# Fitting a nanobody to a Streptomyces GAF domain

The target is a GAF domain-containing protein from Streptomyces, possibly just one domain of a longer chain.

Target sequence: MPTFNPASGLHDTPEDPDLARRKELLPHLGLADGPVPQFDALARSLATAASELVGHQHLGTMVNIIQDDQHFVGLCLPAPTGGASQADTPATTSMRRMPLSEGWCVHTLHRRRALPLDDVHAMPRWSGNGAISRLRVQSYLGVPLIHRSTGVALGTICAISTVQNTWGRAGVELIKKFGEQGLDLIDHIAAEHQQTQRHVPEHPTPAGIPAPAADQRHAIGTNY

Starting nanobody (VHH) sequence: QVQLVESVGGLVQPGDSLRLSCAASGPTTYVRATAWFRQVPGKEREFVSHINWDGNTGYADSVEGRFTISRDSAKRTVYLQMNTLAPEDTAAYYCAAANMFARNLRDPEEYDSWGQGTLVTVSS

Here is the predicted structure of the unmutated complex.
């Protein structure tokens, strides 16, 4: 599938064969409700490790769940400088969403393997991307999150930078390590979500609902 | 690609108030901060105030206590309320927006999108 439309000069979004399965799966994993603080912590850990690898701090990092748009359930933005007059806090709800036409995570997802781009201008298939002009992005490093038990591609973990980088083997190994940590965290969240669902008594009597003679059932504590 | 349009400025007397607005259009999702800068001809642009997407604000020392920046997210508009105006506030005022990777929000070189500017004159 081409990632660049020669007629328009714009980047094409690849096909996503897992989309329907992903949408059905995500609520069962406890991932339907947006950002989770543990994913922000993971993004911060990646930002620290990647900054050490490349020798600078011009990096943003994300844990990205991909459906009809990109949802950054984990996000770490570069630390502000020179703005000590007020505390800067990262990330708003609006910055956690990006259309599928922007960035390179949709390509990482489609490839189902790590995607290191030292220079997003190096090849036409990467260079017609709105993230370049809008966000001044010059490099990208991403890995897909392939759900271990189902094989469904859920999204990505990635780093982007406003400078070019030589990611190399060390960069690919780093992002793969964080991909595994992301999957560990997804498994942990899913397990906790399942435990909450299984706390319903074997013969449920609704809390706060008058007990009828034999057949009253009541709400389970969590929605899918 | 974010487009910014300032309101019309004006000619006011010392001590007067004036409110500027900056309406944004286009892809505003990734804006980390919107700011006001001002410029007197022949001088460099001077930071006035910024508002981050999380609501935190900052002010230059010369305007703190007199100017207030605010945002109406539904209208995609940022306002600068300027109170107790003095002749030294006379300048072209520019609205600017910085993307989510901007770091130094007081530095005009960190801002990607700029309005055309609007003149505020405080007579002596």
């Amino acid at each position: 599938m081409p990632t660049f439309n020669p007629a328009s000069g714009l980047h094409d979004t690849p096909e996503d064969p897992d989309l329907a399965r992903r949408k059905e799966l995500l609520p069962h994993l406890g991932l339907a409700d947006g950002p989770v603080p543990q994913f922000d912590a993971l993004a911060r850990s990646l930002a620290t490790a990647a900054s050490e690898l490349v020798g600078h701090q011009h990096l943003g990092t994300m844990v990205n769940i991909i459906q009809d748009d990109q949802h950054f359930v984990g996000l770490c933005l570069p630390a502000p400088t020179g703005g000590a007059s007020q505390a800067d806090t990262p990330a708003t709800t609006s910055m956690r969403r990006m259309p599928l036409s922007e960035g390179w995570c949709v390509h990482t997802l489609h490839r189902r393997r790590a995607l290191p781009l030292d220079d997003v201008h190096a090849m036409p298939r990467w260079s017609g991307n709105g993230a370049i002009s809008r966000l001044r992005v010059q490099s990208y490093l991403g890995v897909p999150l392939i759900h271990r038990s189902t094989g469904v591609a859920l999204g990505t973990i990635c780093a982007i930078s406003t400078v070019q980088n030589t990611w190399g083997r060390a960069g690919v190994e780093l992002i793969k390590k964080f991909g595994e940590q992301g999957l560990d965290l997804i498994d942990h969240i899913a397990a906790e979500h399942q435990q909450t669902q299984r706390h319903v008594p074997e013969h449920p009597t609704p809390a706060g609902i008058p007990a009828p003679a034999a057949d009253q059932r009541h709400a389970i504590g969590t929605n899918y | 690609q974010v487009q910014l349009v300032e309101s019309v400025g004006g000619l006011v007397q010392p001590g007067d108030s004036l409110r500027l607005s900056c309406a944004a259009s286009g892809p505003t999702t990734y804006v980390r901060a919107t700011a006001w800068f001002r410029q007197v001809p022949g001088k460099e642009r001077e930071f006035v105030s910024h508002i981050n997407w999380d609501g935190n604000t900052g002010y230059a020392d010369s305007v703190e206590g007199r100017f207030t920046i605010s945002r109406d997210s539904a209208k995609r508009t940022v306002y600068l309320q300027m109170n107790t105006l003095a002749p030294e506030d006379t300048a072209a005022y520019y609205c600017a927006a910085a993307n989510m990777f901007a770091r130094n929000l007081r530095d005009p070189e960190e801002y990607d999108s700029w309005g055309q500017g609007t003149l505020v004159t405080v007579s002596s």

The site combines a largely hydrophobic patch, including Leu77, Pro78, Met95, Leu135 and Ile160, with the charged residues Arg134 and Arg136 and the loop around Thr81. Both chains are numbered sequentially, without an antibody numbering scheme.

Every structure and outcome here is a computed prediction, with no laboratory measurement behind it. Each round changes the working design, the best nanobody so far, and is compared with it.

## Round 1: F101L

F101L, in CDR3, is predicted to strengthen binding. The binder's Phe101 lies against target Gly60, Leu77, Pro78, Leu135 and Ile160. Leucine keeps the last three, gives up the first two and reaches Thr162. A smaller hydrophobic side chain may sit more comfortably here than a rigid ring. Leu101 enters the working design.

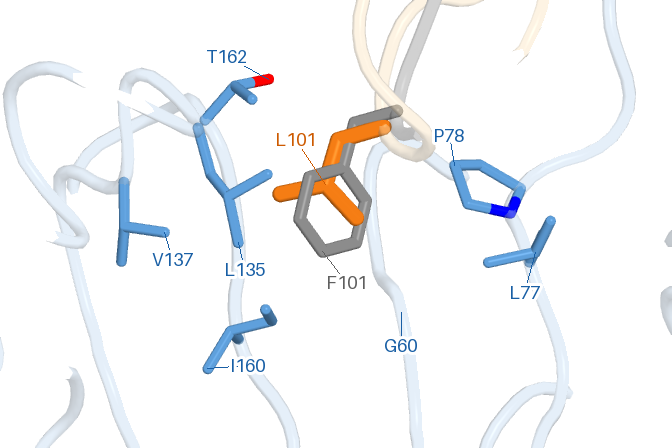
F101L is shown near target Pro78, Leu135, Ile160 and Thr162, with the old side chain gray, the new one orange and target residues blue. Each close-up shows one of several predicted models, with close polar atoms joined by dashes; the description keeps to bonds found in a majority of the models.

## Round 2: P27D + T29S + Y30F

With these three CDR1 changes, the modelled interaction gets stronger. Binder Pro27 only grazes target Arg134, whereas aspartate forms a salt bridge with it. Ser29 stays against target Ser94 and adds a hydrogen bond from its own backbone. Phe30 keeps the tyrosine's contacts with target Met98, Arg134 and Leu135 and adds Met95 and Arg97. Both charge pairing and a less polar ring plausibly help, though their shares cannot be separated. All three are carried forward.

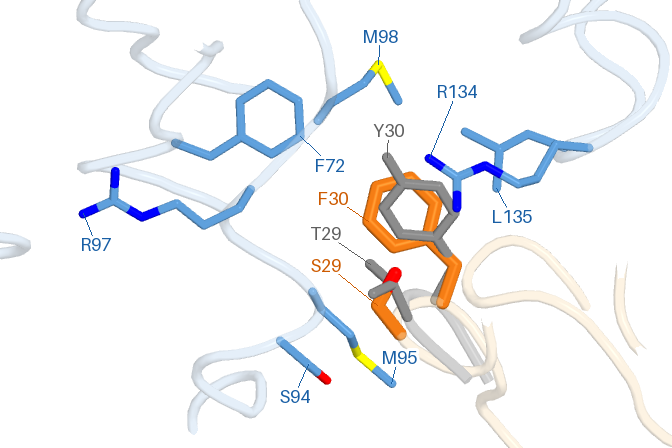
Y30F and T29S are shown with target Ser94, Met95, Arg97, Met98, Arg134 and Leu135.

## Round 3: V31F + L101I + N104Y

This combination is predicted to be severely damaging. No reliable bound arrangement emerges, so there are no new contacts to inspect. In the working design, Val31 brushes target Met95, Leu101 fills the hydrophobic patch, and the backbone of Asn104 bonds to target Thr81. Two added rings and a shifted branch point could each disturb the fit. None is kept.

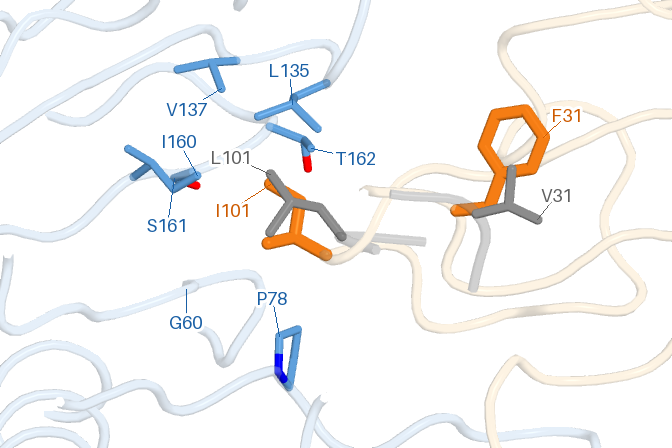
L101I and V31F are shown in a view of target Pro78, Leu135, Ile160 and Thr162.

## Round 4: F30A + T57N

The variant scores far below the working design. Binder Phe30 spans target Met95, Arg97, Met98, Arg134 and Leu135, but alanine only skims the last two. Position 57, in CDR2, has no lasting target contact either way, which makes the missing ring the likelier cause. Both changes are discarded.

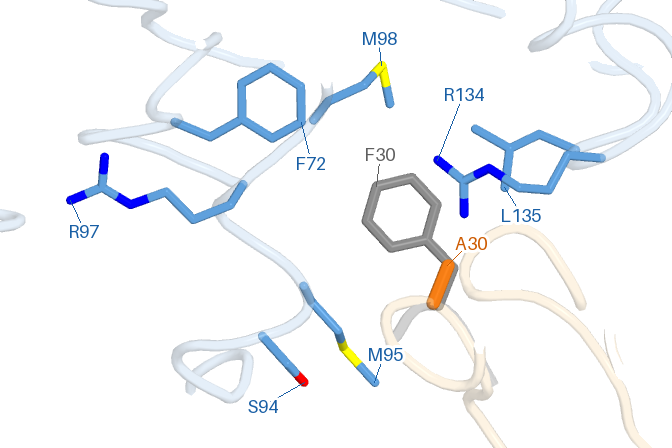
F30A is shown among target Met95, Arg97, Met98, Arg134 and Leu135.

## Round 5: V31I + N99Q

The pair is predicted to weaken binding. Binder Ile31, like valine, makes only glancing contact with target Met95. In CDR3, Gln99 still rests on target Leu135, but bonds to that residue's backbone, where Asn99 bonds to the backbone of Arg134. Neighboring Met100 loses target Met95. The longer amide may nudge the loop out of place, although either change could be responsible. The working design stands.

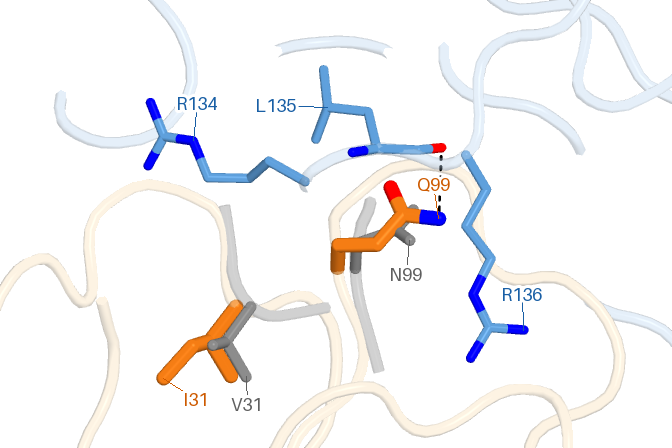
N99Q and V31I are shown in a view of target Arg134, Leu135 and Arg136.

## Round 6: S29Q + L101M

Together these changes are predicted to be tolerated, with no clear gain. Binder Gln29 adds hydrogen bonds to the backbone of target Ser94 and Arg97. Flexible Met101 keeps all of leucine's partners and also reaches target Gly60. Losses elsewhere may offset this: binder Phe30 leaves Arg97, and binder Arg32 and Leu105 leave Pro80. Ser29 and Leu101 stay.

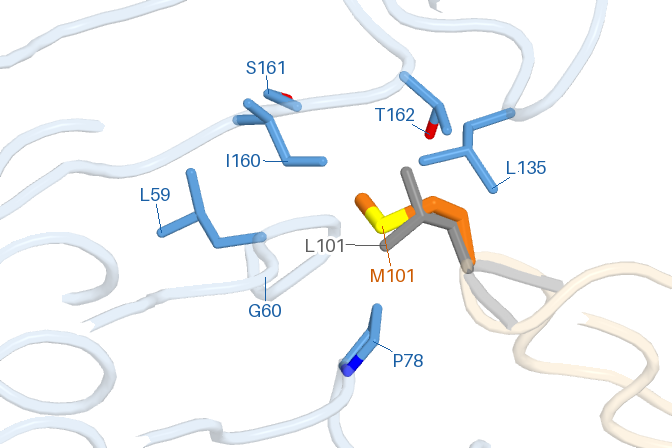
L101M is shown beside target Gly60, Pro78, Leu135, Ile160 and Thr162.

## Round 7: D54E + R103G

The modelled interaction gets weaker with this pair. Binder Arg103, in CDR3, lies along target His58 and Pro78 and hydrogen bonds to the backbone of Ala79. Glycine retains only the backbone-to-backbone bond with Thr81. In CDR2, Glu54 simply trades target Gln86 for Thr89, so removing the arginine side chain is the more probable cost. Neither change is adopted.

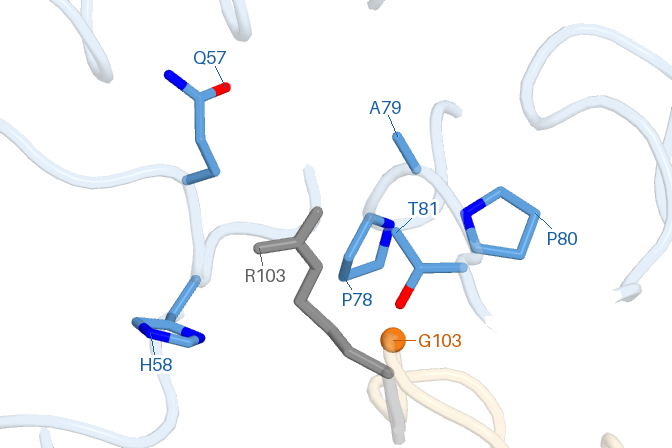
R103G is shown with target His58, Pro78, Ala79 and Thr81.

## Round 8: N56S

N56S is predicted to be harmless but no more helpful than asparagine. Binder Asn56, in CDR2, sits at the fringe of target Ala84 and Gln86, while serine bonds to the backbone of Ser85. An exposed hydrogen bond may earn little because it replaces one to water. The working design keeps Asn56.

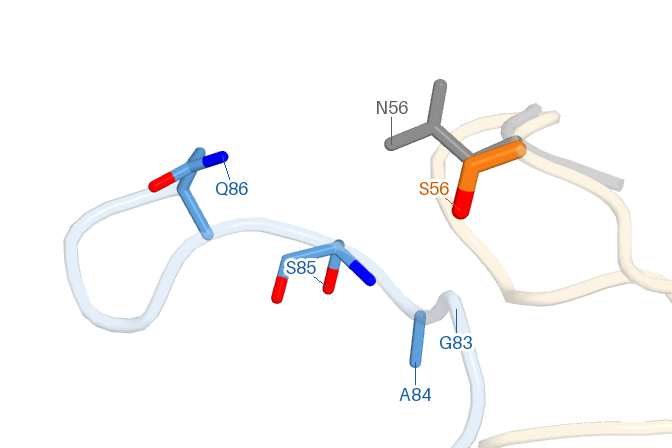
N56S is shown next to target Ala84, Ser85 and Gln86.

## Round 9: V31T + R32H + R103L

These changes are predicted to weaken binding sharply. Binder Thr31 remains marginal to target Met95. His32 keeps target Pro80 but loses arginine's contact with Leu77 and its bond to the Pro78 backbone. Leu103 still packs against target His58 and Pro78, yet the bonds to Ala79 and Thr81 vanish. Binder Tyr111 and Asp112 also lose their polar links to Arg136. The two binder arginines seem to fasten the target loop through its exposed backbone, and both are retained, along with Val31.

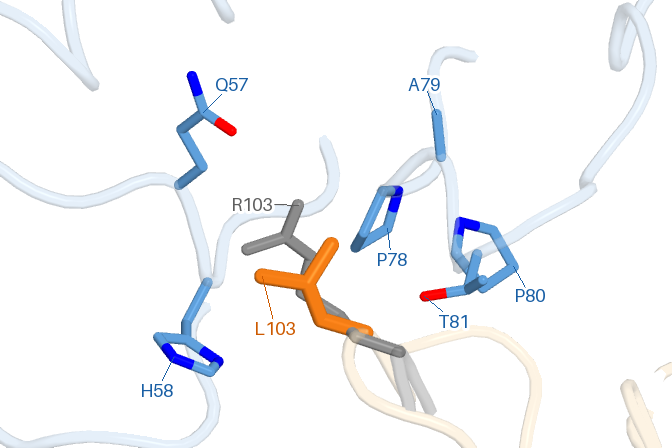
R103L is shown against target Gln57, His58, Pro78, Ala79 and Thr81.

## Round 10: L101F + N104T

This variant falls far below the working design in predicted binding. The model finds no dependable placement for it. Restoring the ring at binder position 101 reverses round 1, while branched threonine could alter the backbone at 104 that bonds to target Thr81. Without contacts, these remain guesses, and the pair is dropped.

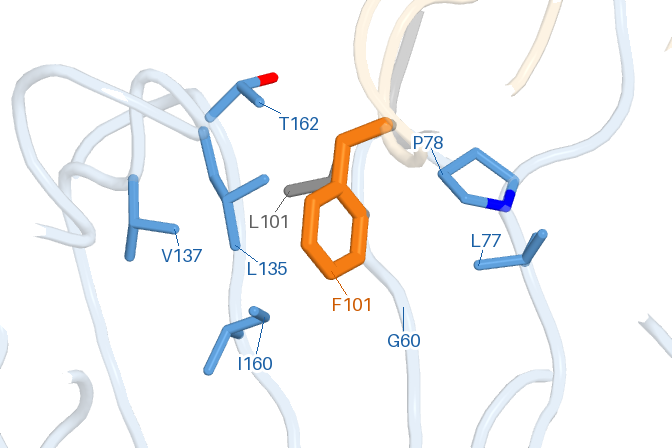
L101F is shown with target Gly60, Leu77, Pro78, Leu135 and Ile160.

## Round 11: S29R + F30L + D112G

The three changes are predicted to be harmful. Binder Arg29 gains bonds to the backbone of target Met95 and Arg97, but brings a positive charge close to Arg134. Leu30 keeps most of the ring's partners and loses Arg97. Gly112, in CDR3, gives up aspartate's salt bridge to target Arg136. Poorer charge matching and reduced packing could both contribute. The working design is unchanged.

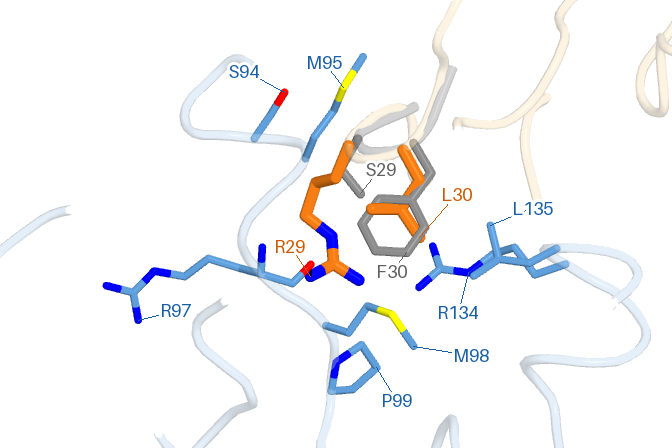
F30L and S29R are shown near target Ser94, Met95, Arg97, Met98 and Arg134.

## Round 12: F30G + H50N

Predicted binding weakens here. Binder Gly30 makes only faint contact with target Ser94 and Met95, and two nearby links disappear: binder Asp27 to Arg134, and binder Ser29's backbone bond to Ser94. Position 50, in CDR2, stays clear of the target. As in round 4, the ring appears to anchor CDR1, though the contacts do not explain why this variant suffers less than the alanine one. Both changes are set aside.

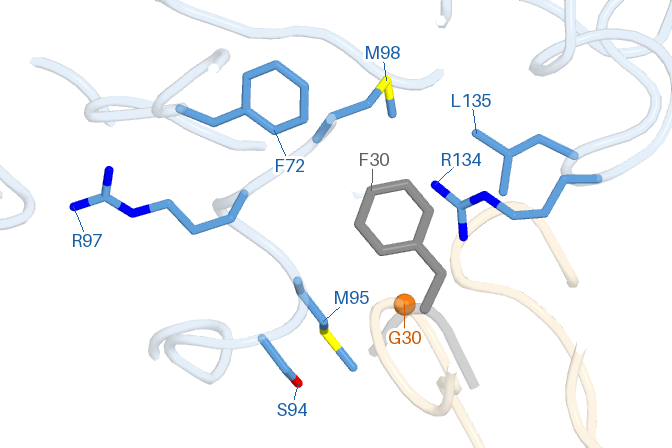
F30G is shown with target Ser94, Met95, Met98, Arg134 and Leu135.

## Round 13: D54L + N99E + M100A

This set is predicted to be highly damaging. It yields no trustworthy complex. In the working design, Asp54 touches target Gln86, Asn99 bonds to the Arg134 backbone, and Met100 covers Leu77, Met95 and Leu135. Alanine would leave much of that hydrophobic surface unfilled, and glutamate lacks the amide's hydrogen bond donor. Neither explanation is isolated, and nothing is carried forward.

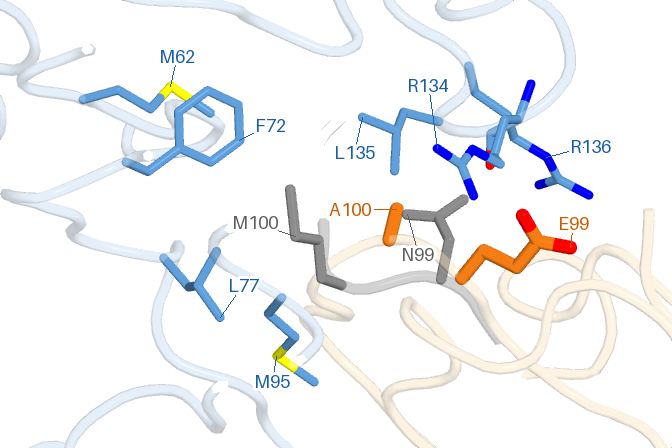
M100A and N99E, laid onto the earlier design's pose, are shown with target Leu77, Met95, Arg134 and Leu135.

## Round 14: L101F

On its own, L101F makes the modelled interaction much weaker. Binder Phe101 retains all of leucine's partners and adds target Leu59 and Gly60. Around it, however, binder Met100 loses Met95, Arg103 loses His58, and Tyr111 loses its backbone bond to Arg136. The ring apparently gains contacts at its neighbors' expense. This agrees with round 1 and could account for round 10. Leu101 remains.

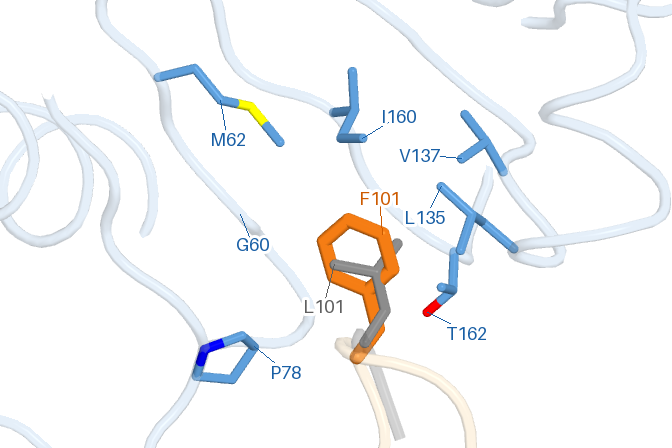
L101F is shown among target Gly60, Pro78, Leu135, Ile160 and Thr162.

## Round 15: L101I + L105Y + Y111H

These CDR3 changes score well below the working design, a large predicted loss. Binder Ile101 no longer reaches target Leu135, and His111 loses tyrosine's backbone bond to Arg136. Tyr105 keeps target Pro80 and adds a bond to Asp88, which also pairs with binder Arg32, but these gains do not compensate. Isoleucine's branch near the backbone may fit poorly, as round 3 also suggests, though it is not tested alone. All three are rejected.

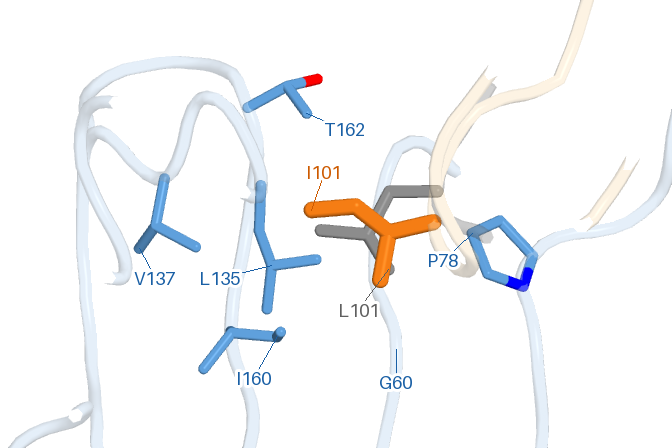
L101I is shown near target Pro78, Leu135, Ile160 and Thr162.

## Round 16: N104E + E110G

This CDR3 pair is predicted to be advantageous. Binder Asn104 bonds to target Thr81 through its backbone, whereas Glu104 uses its side chain and also packs against the threonine, as Arg103 now does too. Gly110 gives up only a slight contact with target Arg136, although binder Asp112 loses its salt bridge there. A closer hold on Thr81 may outweigh that loss, or glycine may relax the loop. Both changes are kept.

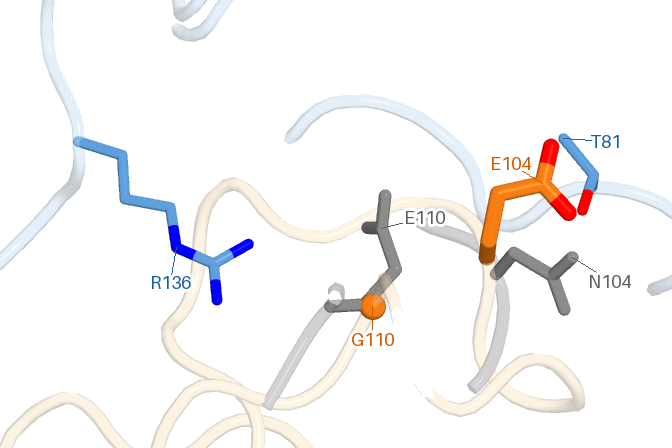
N104E and E110G are shown with target Thr81 and Arg136.

## The resulting design

The best design combines P27D + T29S + Y30F + F101L + N104E + E110G. It is predicted to bind far more strongly than the starting nanobody, with a confidently modelled interface.

Final sequence: QVQLVESVGGLVQPGDSLRLSCAASGDTSFVRATAWFRQVPGKEREFVSHINWDGNTGYADSVEGRFTISRDSAKRTVYLQMNTLAPEDTAAYYCAAANMLARELRDPEGYDSWGQGTLVTVSS

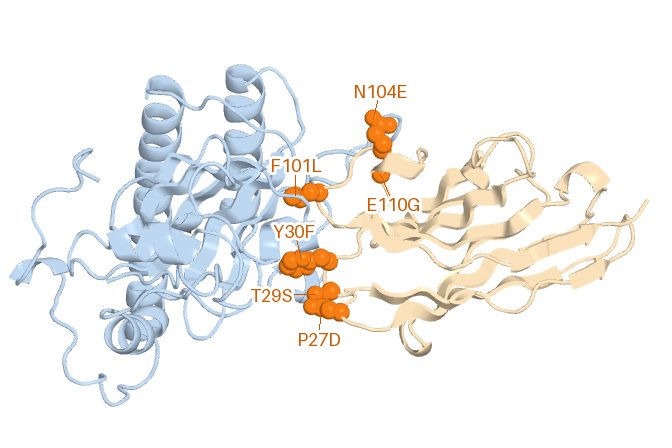
The whole final complex is shown with the target pale blue, the binder pale orange and side chains that differ from the start as orange spheres.

## What this target wants from a binder

The predictions favor a hydrophobic center of the right shape. The clearest preference is for leucine over phenylalanine at binder position 101, against target Pro78, Leu135, Ile160 and Thr162. Methionine there appears tolerated alongside S29Q. Phe30 and Met100 complete the center by covering target Met95 and Leu135.

Around it, the predictions favor well-placed polar groups: binder Arg32 and Arg103 bonding to the backbone of the target's Pro78 to Thr81 loop, Glu104 meeting Thr81, and Asp27 pairing with Arg134. These preferences rest on combined changes and are less certain.

The models argue against a ring at 101 and, more tentatively, against isoleucine there, smaller residues at 30 or 100, and replacing Asn99 or either arginine. An extra hydrogen bond at the rim, as at position 56, brings no predicted gain by itself.